The target is an antibiotic biosynthesis monooxygenase from Acidobacteriota.

Target sequence: MCKKDTTQLVCIAEFFALNGKEQELLAVLHSLMGPTHKEPGCLRYELNQDCDDPRRITFVEKWKDRDAFDQHCATSYIKNFFDHVRPTFVERFEVKLYWEVLS

Starting minibinder: MKYEFTEEDRRRLWEALRELRKMPPEEARKRGYEVLKSIHIGDNGEAQFALVYAVLSAREISEEESKKAIDYVAEVAERQ

In silico complex, binder last:
């Protein structure tokens, strides 16, 4: 039914800020949007904050295919984010990938 | 076509970050955003990300790590 190697990929990346660091994390995550939107395979890259818990900040992403997502993960700014920004501002995180069922 | 991150910019950034480390937390937060607004690194999104992190992390990481963060700003700004 679905062609997985050509199917659009949805990513939900959820970050829980260290207590008191919500604003800093939000600002750094926001700064990733510019370079990410210039990536050829980026179809959606939206930053959201939970309505009730300001520490819960989520990217909702859509990628042309798995290769586009893998290329995003290989960029220097995403590697730098996980190596340096994450331990500085993030208590925990979860990244989940989905094949888009209806497109 | 001027959007360089010069050696002078690097030194000024370092000096600004050292001042942030000396301030009370609330004042440092406000000053950090002012520093970000004052530095124009051009239309280079990677460099902007690196700059935002360097400024907002200054009080949270060691001086050695802060120097490395500034090195990264310079490195990314040069890749254009």
């Amino acid at each position: 039914m679905c062609k997985k190697d050509t199917t659009q990929l949805v990513c939900i990346a959820e970050f829980f800020a260290l207590n008191g660091k919500e604003q800093e994390l939000l600002a750094v995550l926001h700064s990733l949007m510019g370079p990410t939107h210039k990536e050829p395979g980026c179809l959606r890259y939206e930053l959201n904050q939970d309505c009730d818990d300001p520490r819960r900040i989520t990217f909702v992403e859509k990628w042309k295919d798995r290769d586009a997502f893998d290329q995003h993960c290989a960029t220097s700014y995403i590697k730098n984010f996980f190596d340096h920004v994450r331990p500085t501002f993030v208590e925990r995180f979860e990244v989940k990938l989905y094949w888009e069922v209806l497109s | 076509m001027k959007y360089e991150f010069t050696e002078e910019d690097r030194r000024r950034l370092w000096e600004a970050l050292r001042e942030l480390r000396k301030m009370p937390p609330e004042e440092a937060r406000k000053r950090g955003y002012e520093v970000l607004k004052s530095i124009h690194i051009g239309d280079n999104g990677e460099a902007q990300f690196a700059l935002v992190y360097a400024v907002l992390s200054a009080r949270e990481i060691s001086e050695e790590e802060s120097k490395k963060a500034i090195d990264y700003v310079a490195e990314v700004a040069e890749r254009q």

All structures and binding outcomes here are predictions from scored models of the interface, not measurements.

## Step 1: positions 29, 45 and 56

Changing the binder's arginine 29 to glycine, glycine 45 to serine and leucine 56 to valine is predicted to weaken binding greatly. In the starting design, Arg29 hydrogen-bonds to target Gln23 and pairs with the charge of Glu24, against which binder Leu56 also rests. Shortening both side chains may strip this patch, but the variant has no reliable placement to inspect.

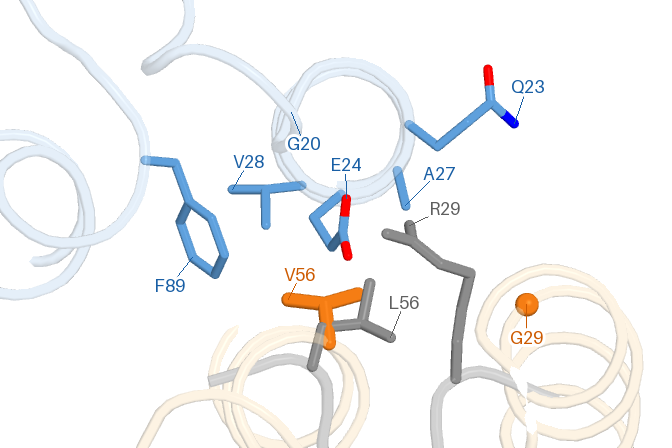
Leucine 56 to valine and arginine 29 to glycine near target Gln23 and Glu24, with old side chains gray, new ones orange and target residues blue. In every panel, a dashed line is a polar contact in that particular model; only those that persist from model to model count as bonds in the text.

## Step 2: positions 46, 52 and 72

Glutamate 46 to aspartate, valine 52 to leucine and tyrosine 72 to phenylalanine are together predicted to be strongly deleterious. Binder Val52 sits against target Ala27, Val28 and Ser31, where leucine may be too large. Phenylalanine also lacks the hydroxyl with which binder Tyr72 reaches the target's Ser76 backbone. No convincing complex forms, so the cause stays uncertain.

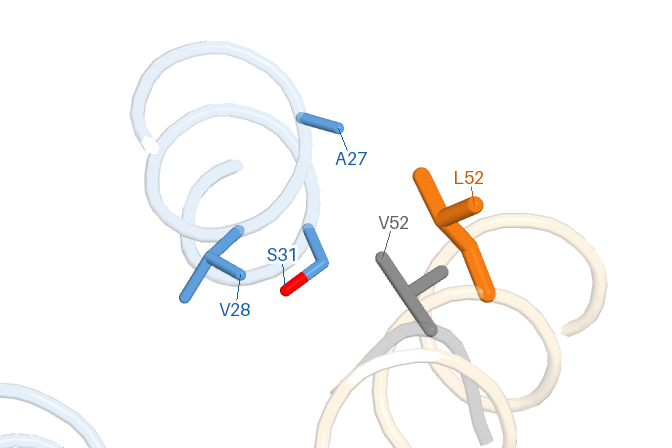
Valine 52 to leucine beside target Ala27, Val28 and Ser31.

## Step 3: positions 33, 49 and 56

With tyrosine 33 to leucine, phenylalanine 49 to tyrosine and leucine 56 to methionine, the modelled interaction gets stronger. On binder helix 3, Tyr49 keeps the ring's contacts with target Val28, Leu32, Tyr77, Asn80, Phe81 and Val85, and adds hydrogen bonds to Asn80 and the Phe81 backbone. The flexible Met56 extends from target Glu24 to Ala27 and Val28, while Leu33 makes no lasting contact. The gains at 49 and 56 are plausible causes, though neither is isolated. All three substitutions enter the working design.

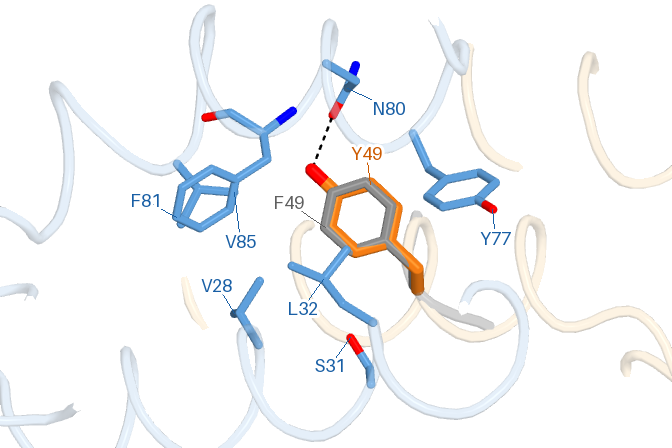
Phenylalanine 49 to tyrosine among target Val28, Leu32, Tyr77, Asn80, Phe81 and Val85.

## Step 4: positions 52, 60 and 72

Valine 52 to leucine, glutamate 60 to glutamine and tyrosine 72 to histidine give a design far inferior by the score, with no dependable docking. Neutral glutamine cannot keep the salt bridge from binder Glu60 to target Lys21. Leu52 is again present in a large decline, but again has company.

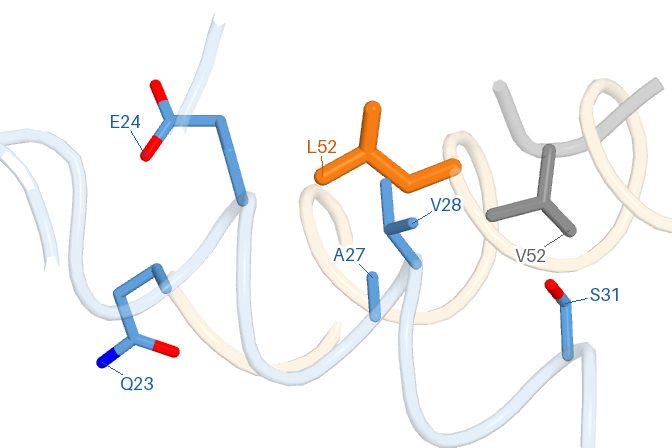
Valine 52 to leucine near target Glu24, Ala27, Val28 and Ser31.

## Step 5: positions 49, 53 and 60

The modelled interaction gets much weaker with tyrosine 49 to glycine, tyrosine 53 to arginine and glutamate 60 to methionine. The binder shifts on the target. Gly49 only grazes the surface, and Arg53 reaches target Val28, Ser31 and Leu32, whereas Tyr53 lay against His84, Val85 and Phe89. Met60 loses the salt bridge. The two binder rings probably help fix the orientation.

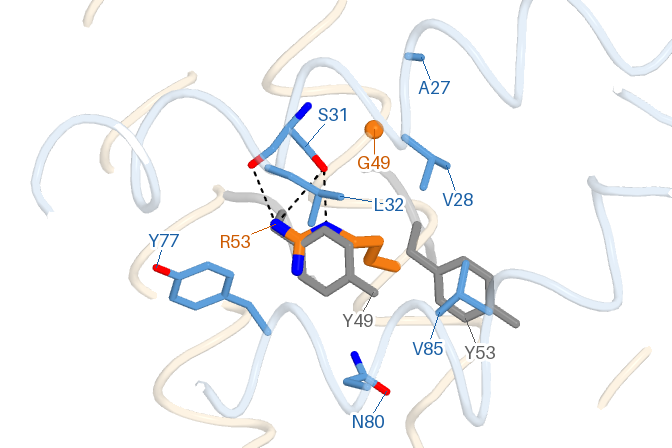
Tyrosine 53 to arginine and tyrosine 49 to glycine near target Val28, Ser31, Leu32 and Val85.

## Step 6: position 46

Glutamate 46 to aspartate alone is predicted to weaken binding. Either acid hydrogen-bonds to target Ser76 and lies against Tyr77, so the contacts leave the decline unexplained. The longer glutamate may reach them with better geometry.

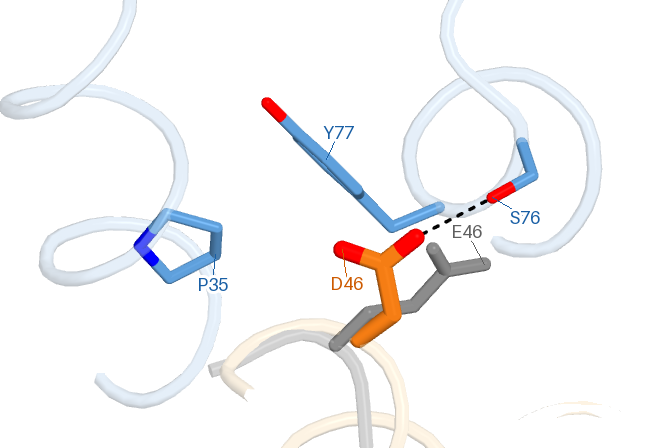
Glutamate 46 to aspartate beside target Ser76 and Tyr77.

## Step 7: positions 29, 43 and 72

Combining arginine 29 to valine, aspartate 43 to phenylalanine and tyrosine 72 to valine is predicted to be highly deleterious. Binder Arg29 and Asp43 lose their salt bridges to target Glu24 and Lys38, and position 72 leaves target Asn80. The binder docks differently, with Val29 on target Val85, suggesting that these peripheral contacts collectively help position it.

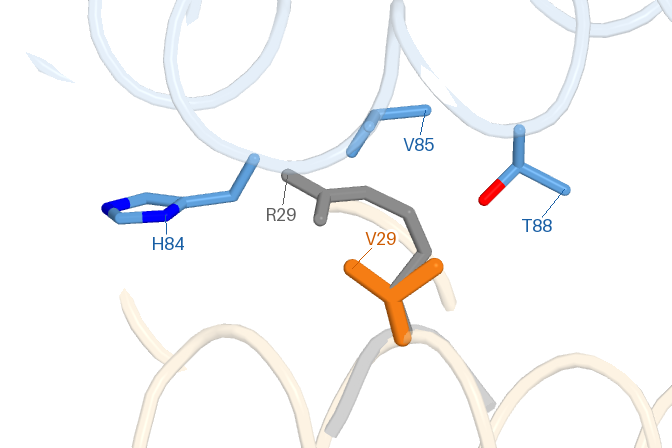
Arginine 29 to valine near target His84, Val85 and Thr88, with the old binder laid onto the new pose.

## Step 8: position 67

Lysine 67 to glutamate is predicted to be neutral. Neither side chain on binder helix 4 steadily touches the target, which probably explains why reversing the charge matters so little. The working design keeps Lys67.

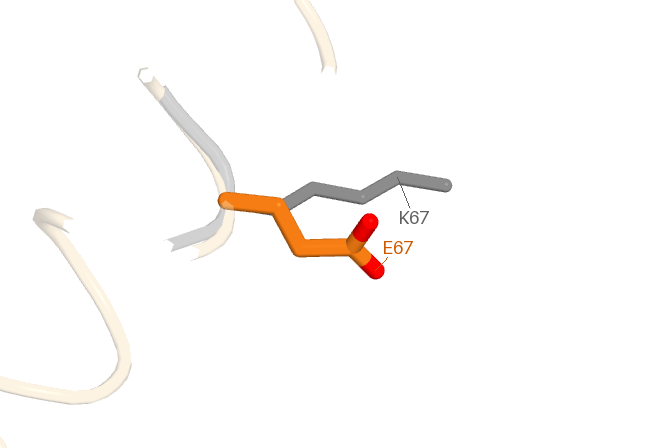
Lysine 67 to glutamate, with no target residue close enough to draw.

## Step 9: positions 49, 53 and 60

Tyrosine 49 to phenylalanine, tyrosine 53 to arginine and glutamate 60 to alanine are predicted to weaken binding sharply, and the placement becomes uncertain. The starting design accommodates Phe49, so suspicion falls more on losing the ring at 53 and the charge that pairs with target Lys21.

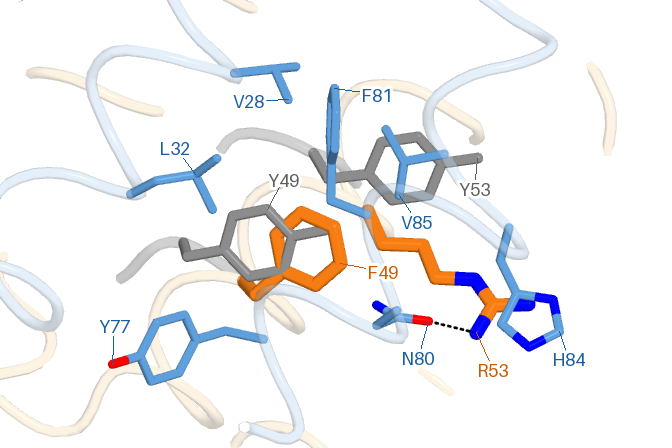
Tyrosine 49 to phenylalanine and tyrosine 53 to arginine near target Asn80, Phe81, His84 and Val85.

## Step 10: positions 29, 49 and 60

After arginine 29 to histidine, tyrosine 49 to leucine and glutamate 60 to tryptophan, the design is markedly inferior by the score. No trustworthy complex emerges. Leucine offers neither tyrosine's flat ring nor its hydroxyl, and the other substitutions remove charged partners of target Glu24 and Lys21.

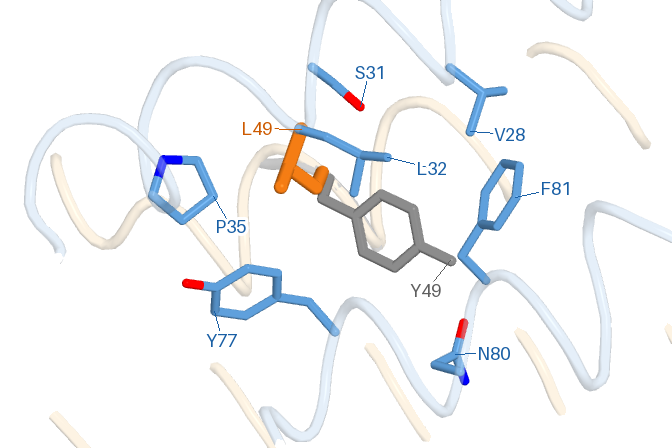
Tyrosine 49 to leucine near target Leu32, Tyr77, Asn80 and Phe81, with the variant laid onto the earlier pose.

## Step 11: positions 46, 53 and 57

Glutamate 46 to aspartate, tyrosine 53 to valine and serine 57 to glycine make the modelled interaction much weaker. Asp46 loses the hydrogen bond to target Ser76. Val53 touches target Val28 and Val85 but misses His84, Thr88 and Phe89, and Gly57 scarcely reaches Phe89. Smaller side chains seem to leave this stretch poorly covered.

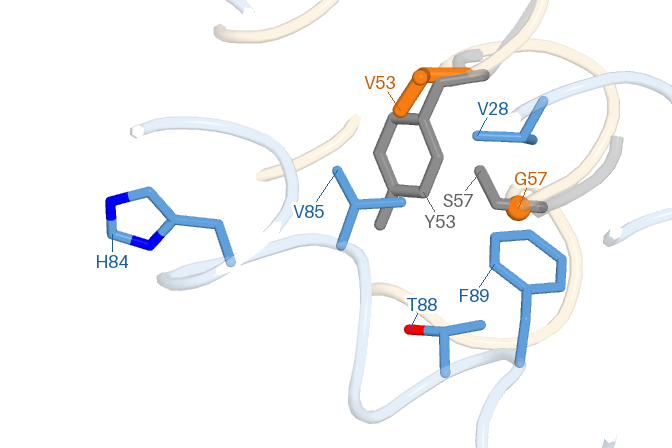
Tyrosine 53 to valine and serine 57 to glycine near target His84, Val85, Thr88 and Phe89.

## Step 12: positions 46, 49 and 61

A large loss of binding is predicted for glutamate 46 to aspartate, tyrosine 49 to tryptophan and isoleucine 61 to valine. The binder finds no well-defined position. Tryptophan may overfill the site between target Leu32 and Tyr77, although Asp46 already carries a penalty. Binder Ile61 only brushed target Thr88.

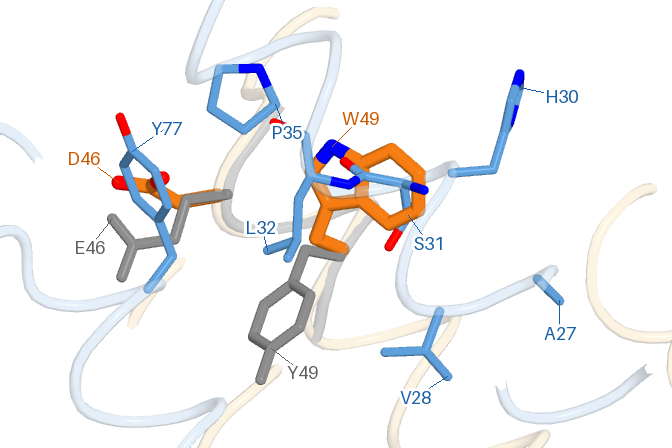
Tyrosine 49 to tryptophan and glutamate 46 to aspartate near target Ser31, Leu32 and Tyr77, with the variant laid onto the earlier pose.

## Step 13: position 29

Arginine 29 to tyrosine is predicted to be beneficial. On binder helix 2, the ring lies against target Gln23 and Glu24, giving up arginine's salt bridge to the latter. An exposed ion pair competes with water, so a broad, rigid surface may be worth more here. Tyr29 joins the working design.

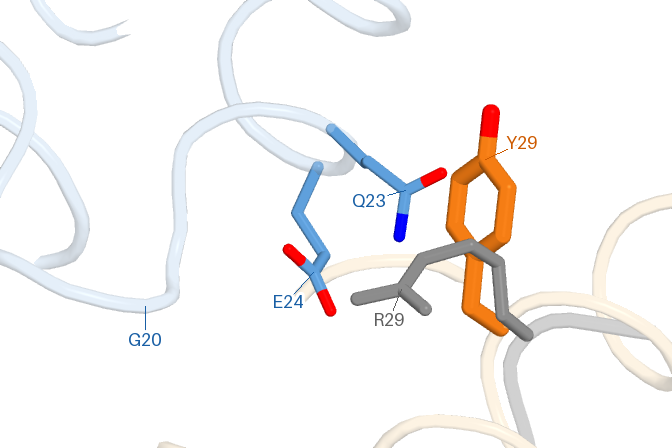
Arginine 29 to tyrosine beside target Gln23 and Glu24.

## Step 14: position 56

Methionine 56 to tryptophan is predicted to be deleterious. Trp56 keeps target Glu24 but loses Ala27 and Val28, and binder Tyr29 comes off Glu24. The bulky ring apparently cannot settle where the slender methionine does.

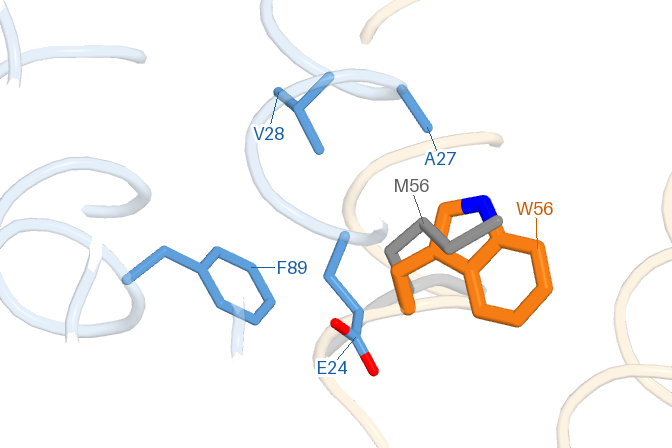
Methionine 56 to tryptophan near target Glu24, Ala27 and Val28.

## Step 15: positions 11, 56 and 60

Arginine 11 to lysine, methionine 56 to leucine and glutamate 60 to proline leave the design far inferior by the score, with no reliable docking. Binder Arg11 had no regular target partner, and the starting design tolerates Leu56. Proline is the likeliest cause, since it removes the charge facing target Lys21 and can disrupt a helix.

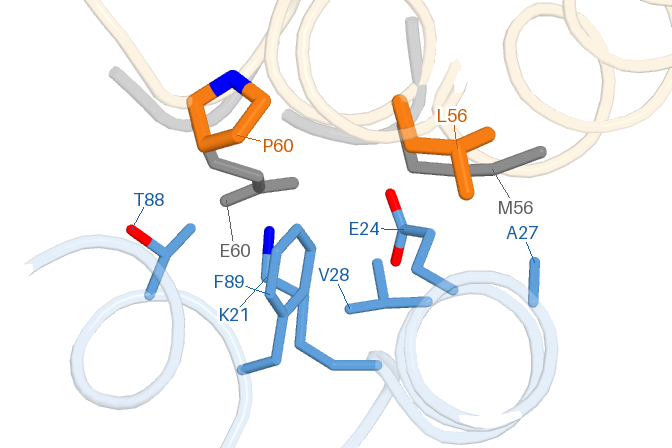
Methionine 56 to leucine and glutamate 60 to proline near target Lys21, Glu24, Thr88 and Phe89.

## Step 16: positions 46, 49 and 53

With glutamate 46 to isoleucine, tyrosine 49 to histidine and tyrosine 53 to phenylalanine, the modelled interaction weakens greatly. Ile46 and Phe53 keep their packing but lose hydrogen bonds to target Ser76 and Thr88, respectively. His49 hydrogen-bonds to target Ser31 and Asn80, yet packs only against Leu32. Polar contacts seem a poor replacement for filling this largely hydrophobic site.

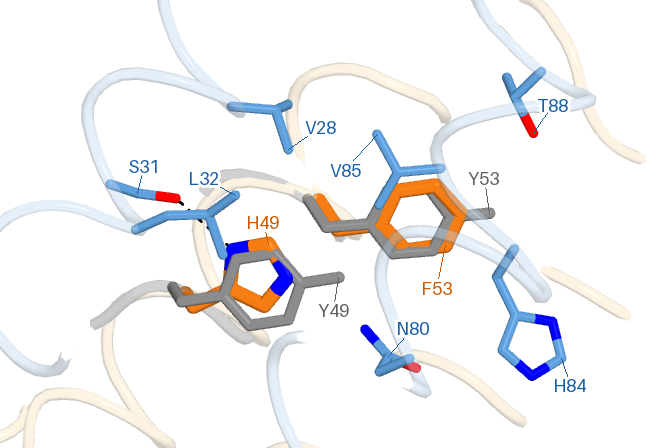
Tyrosine 49 to histidine and tyrosine 53 to phenylalanine near target Ser31, Leu32, Asn80 and Thr88.

## Step 17: position 29

Tyrosine 29 to leucine is predicted to weaken binding. Leucine still touches target Gln23 and Glu24, and binder Met56 even gains target Phe89, so the contacts do not explain the loss. A flat ring may simply cover this patch better.

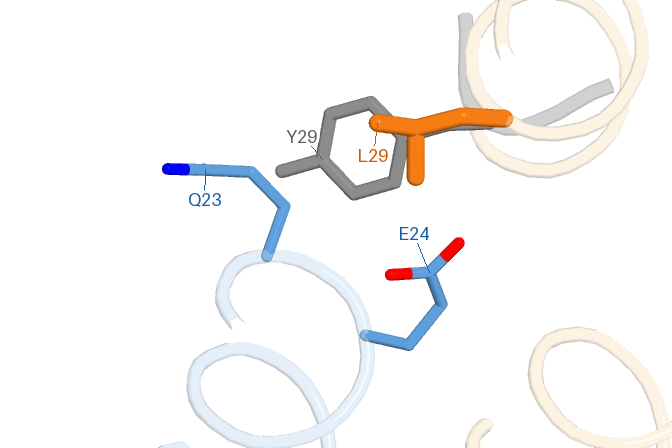
Tyrosine 29 to leucine beside target Gln23 and Glu24.

## Step 18: positions 29, 53 and 57

Tyrosine 29 to histidine, tyrosine 53 to phenylalanine and serine 57 to aspartate are predicted to be severely deleterious. The binder's placement is unresolved, but Phe53 lacks the hydroxyl that bonded to target Thr88, and Asp57 would put a charge against the nonpolar target Phe89.

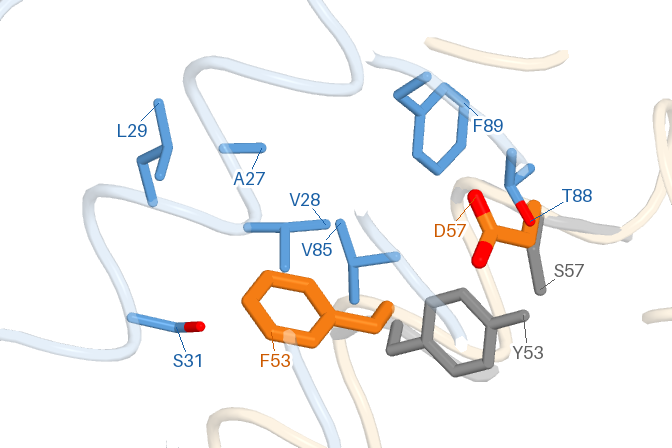
Tyrosine 53 to phenylalanine and serine 57 to aspartate near target Val85, Thr88 and Phe89, with the variant laid onto the earlier pose.

## Step 19: positions 29, 43 and 46

The modelled interaction becomes far weaker with tyrosine 29 to lysine, aspartate 43 to serine and glutamate 46 to alanine. Lys29 only skims target Gln23 and forms no salt bridge with Glu24. Ser43 replaces the ion pair to target Lys38 with a backbone hydrogen bond, and Ala46 keeps target Tyr77 but loses Ser76. These losses probably add up.

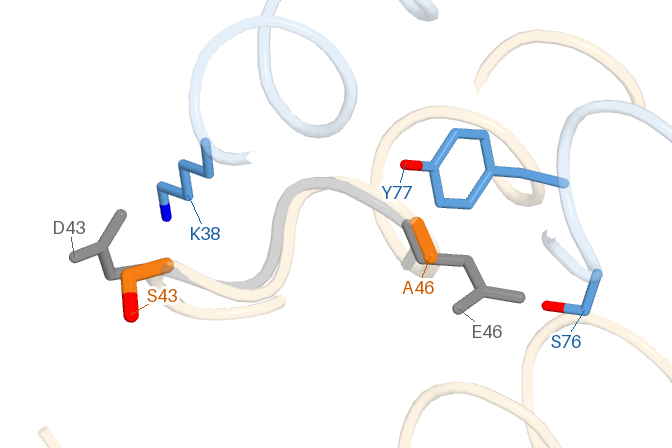
Glutamate 46 to alanine and aspartate 43 to serine near target Lys38, Ser76 and Tyr77.

## What the predictions favor

The best design, from step 13, carries Tyr29, Leu33, Tyr49 and Met56. It is far superior to the start by the score, and its interface is modelled with confidence.

Final sequence: MKYEFTEEDRRRLWEALRELRKMPPEEAYKRGLEVLKSIHIGDNGEAQYALVYAVMSAREISEEESKKAIDYVAEVAERQ

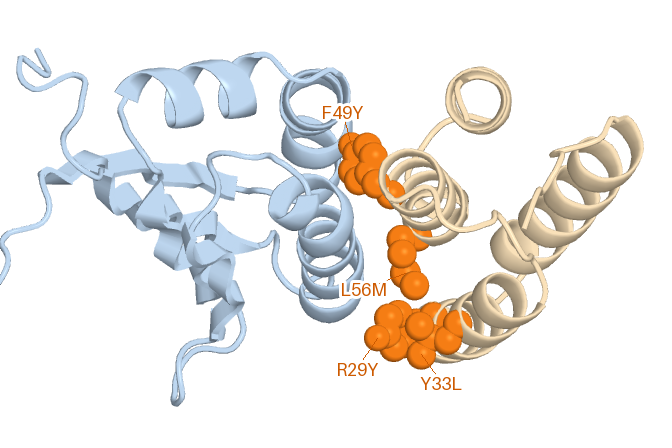
The final complex, with the target pale blue, the binder pale orange and side chains that differ from the start as orange spheres.

The predictions favor an interface built on binder helix 3. Tyr49 fills the site lined by target Val28, Leu32, Tyr77, Phe81 and Val85 while hydrogen-bonding to Asn80, and Tyr53 covers target His84, Val85 and Phe89 while bonding to Thr88. Around them sit compact Val52 and Ser57 and a flexible Met56. At the margins, binder Asp43 and Glu60 meet target Lys38 and Lys21, and binder Tyr72 and Arg79 reach target Asn80 and Ser76.

Single substitutions give the firmest guidance: tyrosine over arginine or leucine at 29, glutamate over aspartate at 46, and methionine over tryptophan at 56. The combined substitutions, less decisively, argue against replacing the rings at 49 and 53 with smaller or charged side chains, crowding 49 or 52, and removing the acids that face the target's lysines.